# Substitutions in a minibinder against AF_1993

The target is the uncharacterized protein AF_1993 from Archaeoglobus fulgidus.

Target sequence: NYYYEANYDKELVAYDEGVFNDRVHFTSELLGPGTYRIIAGGTGIVEDIEIIDRSGNVVAKHEDTTNLLYGSSNSFVVRVNYAPPNPGEEYEATIEIYRYVEK

Starting binder: SKVVIVIIIEADSPEEALRLLWEINRFALELARKLGIYIKYAIKIEDGTVEIEIFVEAEDPEVAREFAKKIEQLAREIADQMGVKVEIVIIVGEDPEEALELAERAYELARRLREE

Co-folded model of the target and the binder:
């Protein structure tokens, strides 16, 4: 990660965390055009990271990743879907979203 | 018309690969704004390579092809200046899933040929 940060600043634009025992999702505010790092964490299962356009349509879906570099020329919403590791098991879920800006 | 551009960067250091990637990314966003087209992209870092997949959507297929050509020209020019290797696969099609499958196959073939 040190290599990635040498030439660009990151601005934290979304953060949330919680403890759950069922399926949940986090949904961001509408994000403007640009390049973002989306980090989903915790002790639960991250099922996917979905990109949703202004009209509410899922325009991209990323499975099997918890650290996604994504960008778009349009505004979009990020939705991260979580599940318990085992049915009914309590788990922690976190989301961090950074926007990359030039120095 | 829909175009998928897959750019694979192989450099001596991850820092060089990421620098090239970010230059391509910045140019792509600015060019998309100027041409009035929609792009989206995802960046993957695996096994010492950096890959960017750019999906381009434009009503006029020539605009999408112009975008792809300009991105390829930039990527090759900067890569040449930096002394790094790039592989660029451009797939033009109406079906994004089919285009992505073709791009993955082309990448695997290029990788295997390079190793042999």
């Amino acid at each position: 990660n040190y290599y990635y940060e040498a030439n660009y600043d990151k601005e934290l634009v979304a953060y949330d965390e919680g403890v759950f025992n069922d399926r949940v999702h986090f949904t961001s505010e509408l994000l403007g055009p640009g390049t973002y790092r989306i980090i989903a964490g915790g002790t639960g299962i991250v099922e996917d990271i979905e990109i949703i356009d202004r009209s509410g349509n899922v325009v991209a879906k990323h499975e099997d990743t918890t650290n996604l570099l994504y960008g778009s020329s349009n505004s979009f919403v990020v939705r991260v879907n979580y599940a318990p590791p085992n049915p009914g098991e309590e788990y922690e879920a976190t989301i961090e979203i950074y926007r990359y800006v030039e120095k | 018309s829909k175009v998928v551009i897959v750019i694979i960067i192989e450099a001596d250091s991850p820092e060089e690969a990421l620098r090239l990637l970010w230059e391509i990314n910045r140019f792509a966003l600015e060019l998309a704004r100027k041409l009035g087209i929609y792009i989206k992209y995802a960046i993957k870092i695996e096994d010492g390579t950096v890959e960017i997949e750019i999906f381009v959507e434009a009503e006029d297929p020539e605009v999408a092809r112009e975008f792809a050509k300009k991105i390829e020209q930039l990527a090759r020019e900067i890569a040449d200046q930096m002394g790094v290797k790039v592989e660029i696969v451009i797939i033009v099609g109406e079906d994004p899933e089919e285009a992505l499958e073709l791009a993955e196959r082309a990448y695997e073939l290029a990788r295997r040929l390079r190793e042999e």

All structures and binding outcomes here are computed predictions, not measurements.

## Step 1: N25Q

N25Q, in the binder's first helix, leaves predicted affinity about the same. N25 only grazes target T35, whereas the longer glutamine hydrogen-bonds to it. Elsewhere, binder I37 loses its backbone hydrogen bond to target S73, which may offset the gain. The starting design remains the current lead.

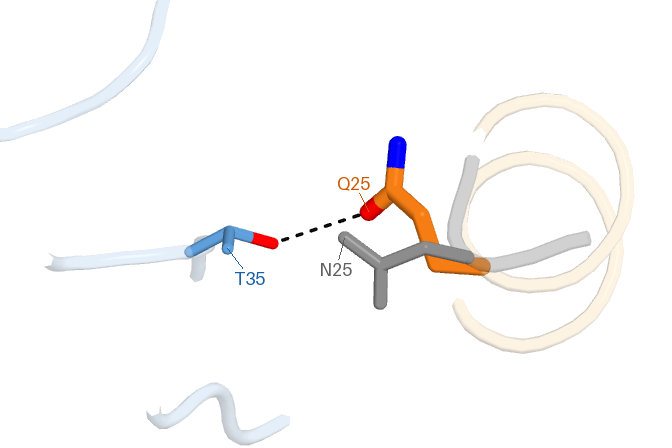
N25Q beside target T35, with the old side chain in gray, the new one in orange and the target in blue. The close-ups each come from a single predicted structure, whose polar contacts are dashed; some don't hold up in repeat predictions, and the text doesn't count them.

## Step 2: R26H

R26H, in the same helix, is predicted to weaken binding and is dropped. R26 packs against target E102 and forms a salt bridge with it. The variant cannot be placed reliably, but histidine, shorter and mostly uncharged, is probably a poor partner for that glutamate.

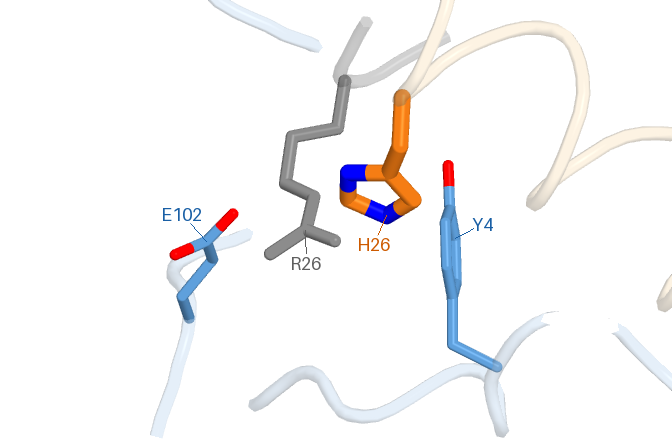
R26H with target Y4 and E102.

## Step 3: N25L

N25L brings a large predicted gain and becomes the current lead. Like asparagine, leucine only brushes target T35, so the contacts do not explain the result. Since polar glutamine makes no difference here, a hydrophobic side chain may help the helix settle against the rest of the binder.

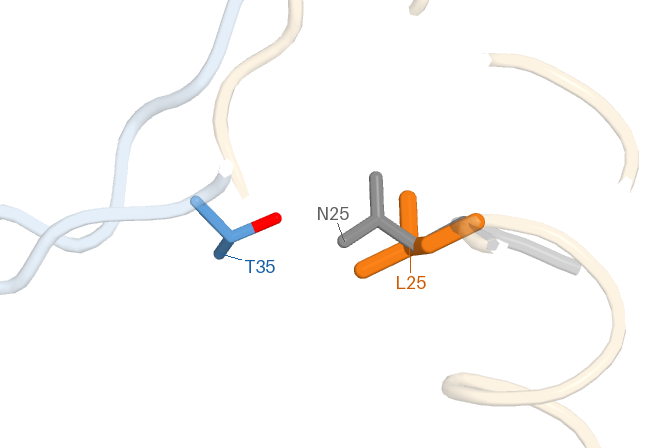
N25L with target T35.

## Step 4: I37Y and K40A

With I37Y in a binder loop and K40A in its second strand, predicted affinity falls sharply. In the current lead, I37 makes a backbone hydrogen bond to target S73, and K40 hydrogen-bonds to the backbone of target V59. Alanine's side chain cannot make that bond, but the variant's placement is uncertain and either substitution could be responsible. Neither is kept.

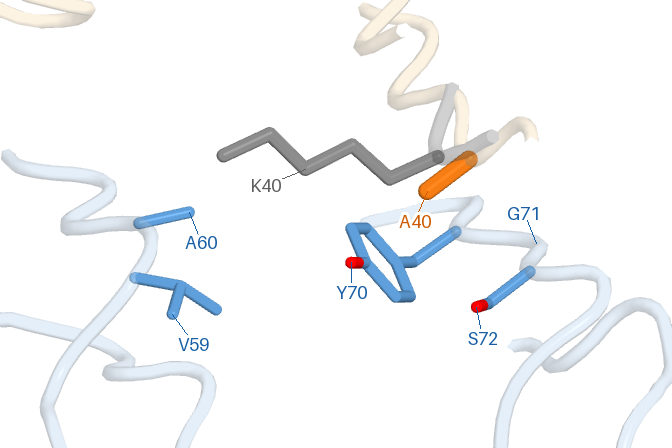
K40A with target V59, A60 and Y70 to S72.

## Step 5: Y38T and K40I

The modelled interface deteriorates greatly with Y38T and K40I, both in the second strand. T38 keeps tyrosine's packing against target N74 and adds a hydrogen bond to it. I40 rests against target V59 and Y70 but gives up lysine's bond to the V59 backbone, while binder I37 and I39 lose contacts with target S73. These losses may outweigh the additions, and the pair is discarded.

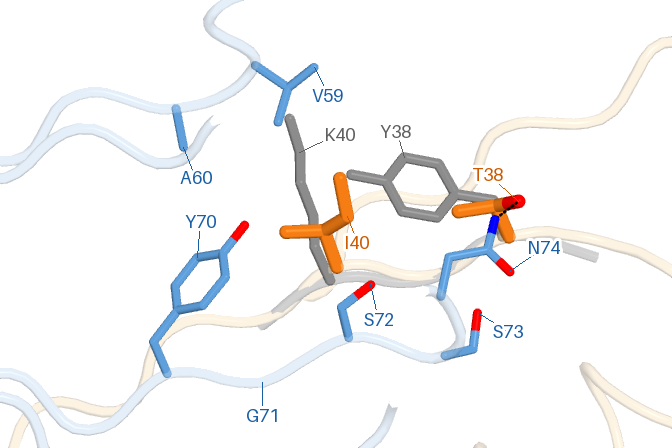
Y38T and K40I with target residues including V59, Y70, S73 and N74.

## Step 6: K40R and A42R

Together, the strand substitutions K40R and A42R are predicted to strengthen binding. R40 retains lysine's bond to the backbone of target V59 and packs against V59 and Y70. Where A42 hardly reaches the target, R42 lies against target H62 and L68 and forms a salt bridge with D64.

Arginine's long stem and charged tip seem to suit both sites, though their separate contributions are unknown. Both substitutions join the current lead.

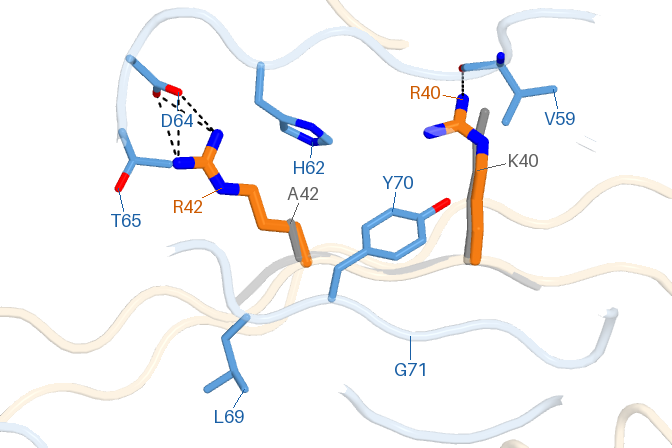
K40R and A42R with target residues including V59, H62, D64 and Y70.

## Step 7: I39H and I45R

I39H and I45R, on the same strand, are predicted to destabilize the complex severely and are rejected. The backbone of I39 hydrogen-bonds to target S72 and S73, while I45 only skims target L69. The variant has no reliable binding arrangement. Isoleucine favors strands, so these replacements may unsettle the segment that pairs with the target.

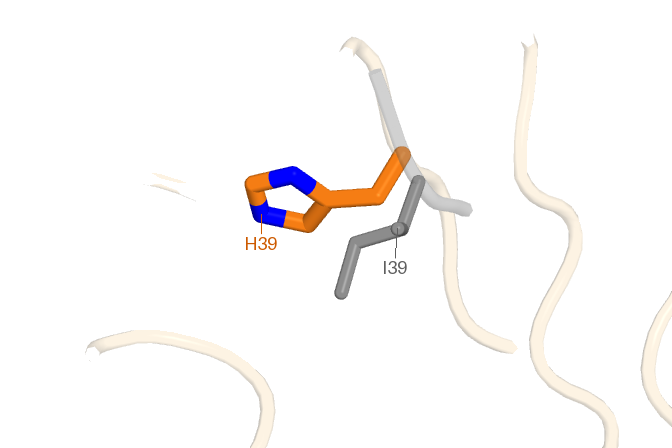
I39H, with the old binder laid onto the new pose and no target residue close enough to draw.

## Step 8: Y38L and I43M

Combining Y38L and I43M in the strand gives a predicted loss. L38 still packs against target N74, and M43 preserves isoleucine's packing and backbone pairing with target L69. The cost may lie elsewhere: binder R26 loses its salt bridge to target E102, and binder I39 its backbone bond to target S72. The current lead stands.

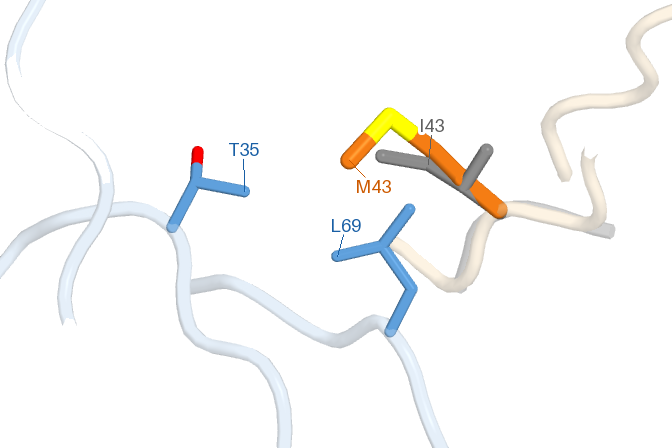
I43M with target T35 and L69.

## Step 9: Y38R and Y41W

Predicted affinity holds about level with the strand substitutions Y38R and Y41W. R38 packs against target N74 as tyrosine does. W41 maintains the hydrogen bond to target T35 and backbone pairing with G71, and extends its packing to S72 and S73. The binder shifts, gaining some contacts and shedding others, apparently in an even trade. Neither substitution is carried forward.

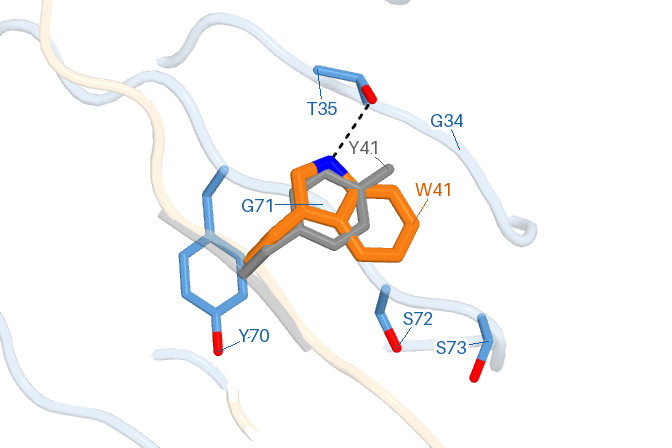
Y41W with target G34, T35 and Y70 to S73.

## Step 10: W22Q and Y38I

The modelled interface improves slightly with W22Q in the helix and Y38I in the strand. W22 packs against target Y8, T35 and Y100, whereas the smaller Q22 meets N7 and Y8. I38 keeps the contact with target N74, and its branched side chain may support the strand. The small gain cannot be assigned to either substitution, and both enter the current lead.

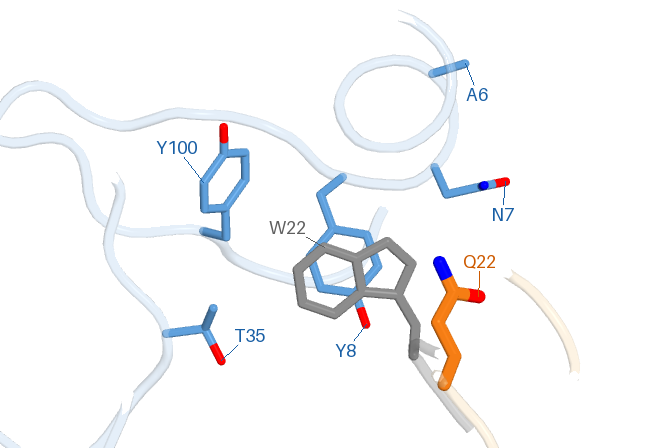
W22Q with target A6, N7, Y8, T35 and Y100.

## Step 11: R26F and R40N

Predicted affinity falls when R26F in the helix accompanies R40N in the strand. F26 loses the salt bridge to target E102 and finds no lasting contact. N40 stays against target Y70 and hydrogen-bonds to S72, but no longer packs against V59. As in earlier steps, long, positive side chains appear preferable at these positions, and both arginines stay.

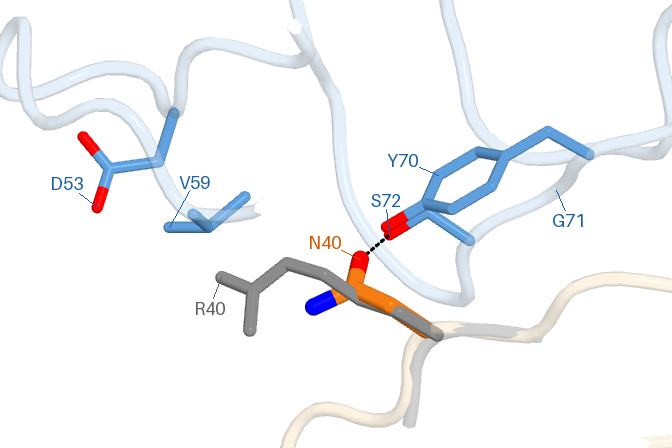
R40N with target D53, V59 and Y70 to S72.

## Step 12: L29H

L29H, in the first helix, makes little difference to predicted binding. Histidine rests against target S73 just as leucine does, suggesting that this contact tolerates a more polar side chain. The current lead keeps leucine.

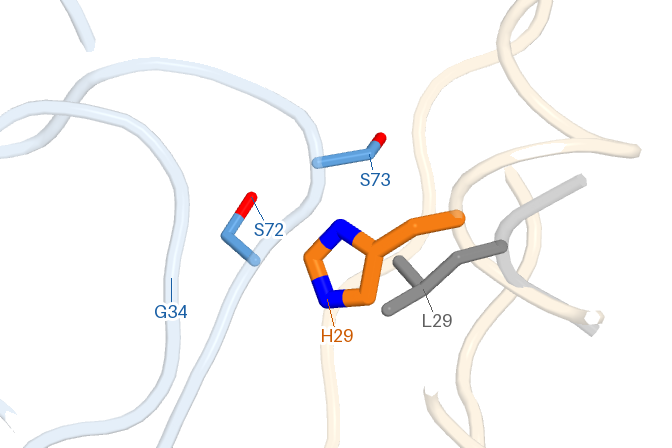
L29H with target G34, S72 and S73.

## Step 13: Q22F

The helix substitution Q22F is predicted to weaken binding and is set aside. Phenylalanine keeps glutamine's contact with target Y8 but not with N7, and binder P14 and L18 lose their packing against target Y3. A rigid ring may fit less comfortably than flexible glutamine, consistent with the slight predicted gain when tryptophan is replaced alongside Y38I.

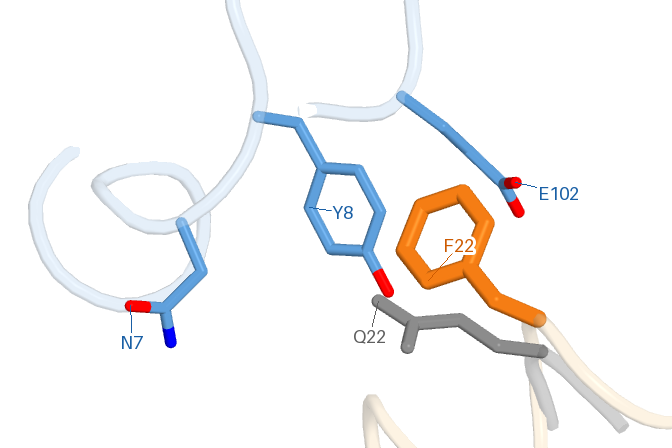
Q22F with target N7, Y8 and E102.

## Step 14: Q22W and I37R

A large predicted loss follows Q22W in the helix and I37R in the loop. Q22 packs against target N7 and Y8, and I37 makes only marginal contact with target S73. The variant's contacts are too uncertain to explain the result. Earlier leads accommodate W22, so I37R is the likelier cause, though it is never tested alone. Neither is retained.

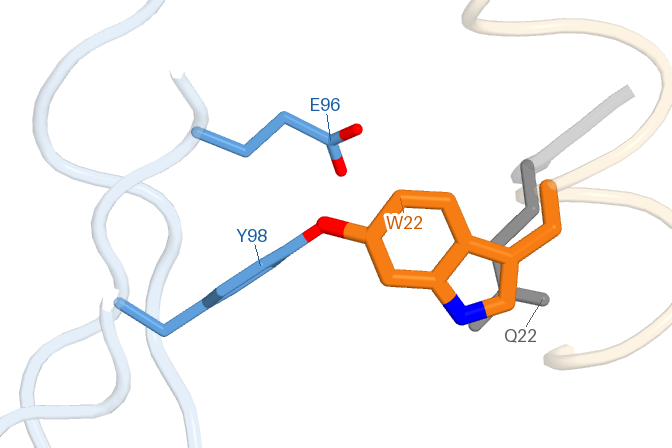
Q22W with target E96 and Y98, the old binder laid onto the new pose.

## The final design and what the target favors

The best design is the lead from step 10. It carries W22Q, N25L, Y38I, K40R and A42R, and is predicted to bind far more strongly than the start.

Final binder: SKVVIVIIIEADSPEEALRLLQEILRFALELARKLGIIIRYRIKIEDGTVEIEIFVEAEDPEVAREFAKKIEQLAREIADQMGVKVEIVIIVGEDPEEALELAERAYELARRLREE

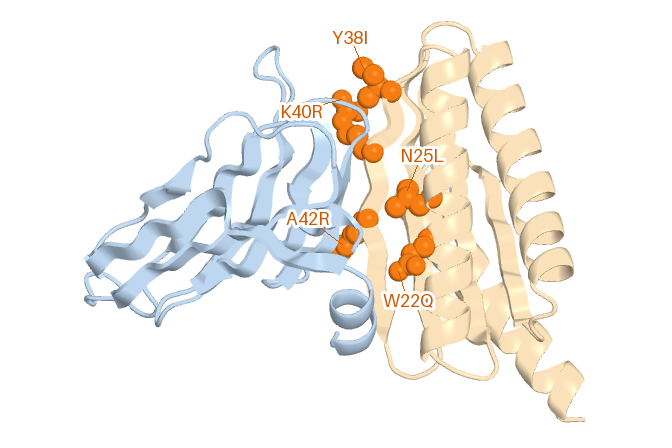
The final complex, with the target in pale blue, the binder in pale orange and side chains that differ from the start as orange spheres.

The predictions favor a binder strand whose I39, Y41 and I43 pair backbone to backbone with target S73, G71 and L69. Along it, they favor an aromatic hydrogen-bond donor at 41 for target T35, arginine at 40 against target V59 and Y70, and arginine at 42 for target D64. Binder position 38 reaches target N74 with every side chain tried, and holds isoleucine in the best design.

On the helix, the favored design sets P14 against target Y3 and hydrophobic L18 against Y3 and Y4. It has glutamine at 22 for target N7 and Y8, and arginine at 26 for target E102. Leucine at 25 gives the clearest single predicted gain despite scant target contact.

The predictions disfavor losing the positive charge at 26 or placing phenylalanine at 22. They also argue against shorter, neutral residues at 40, tyrosine or arginine at 37, and I39H with I45R, although that evidence comes only from paired substitutions.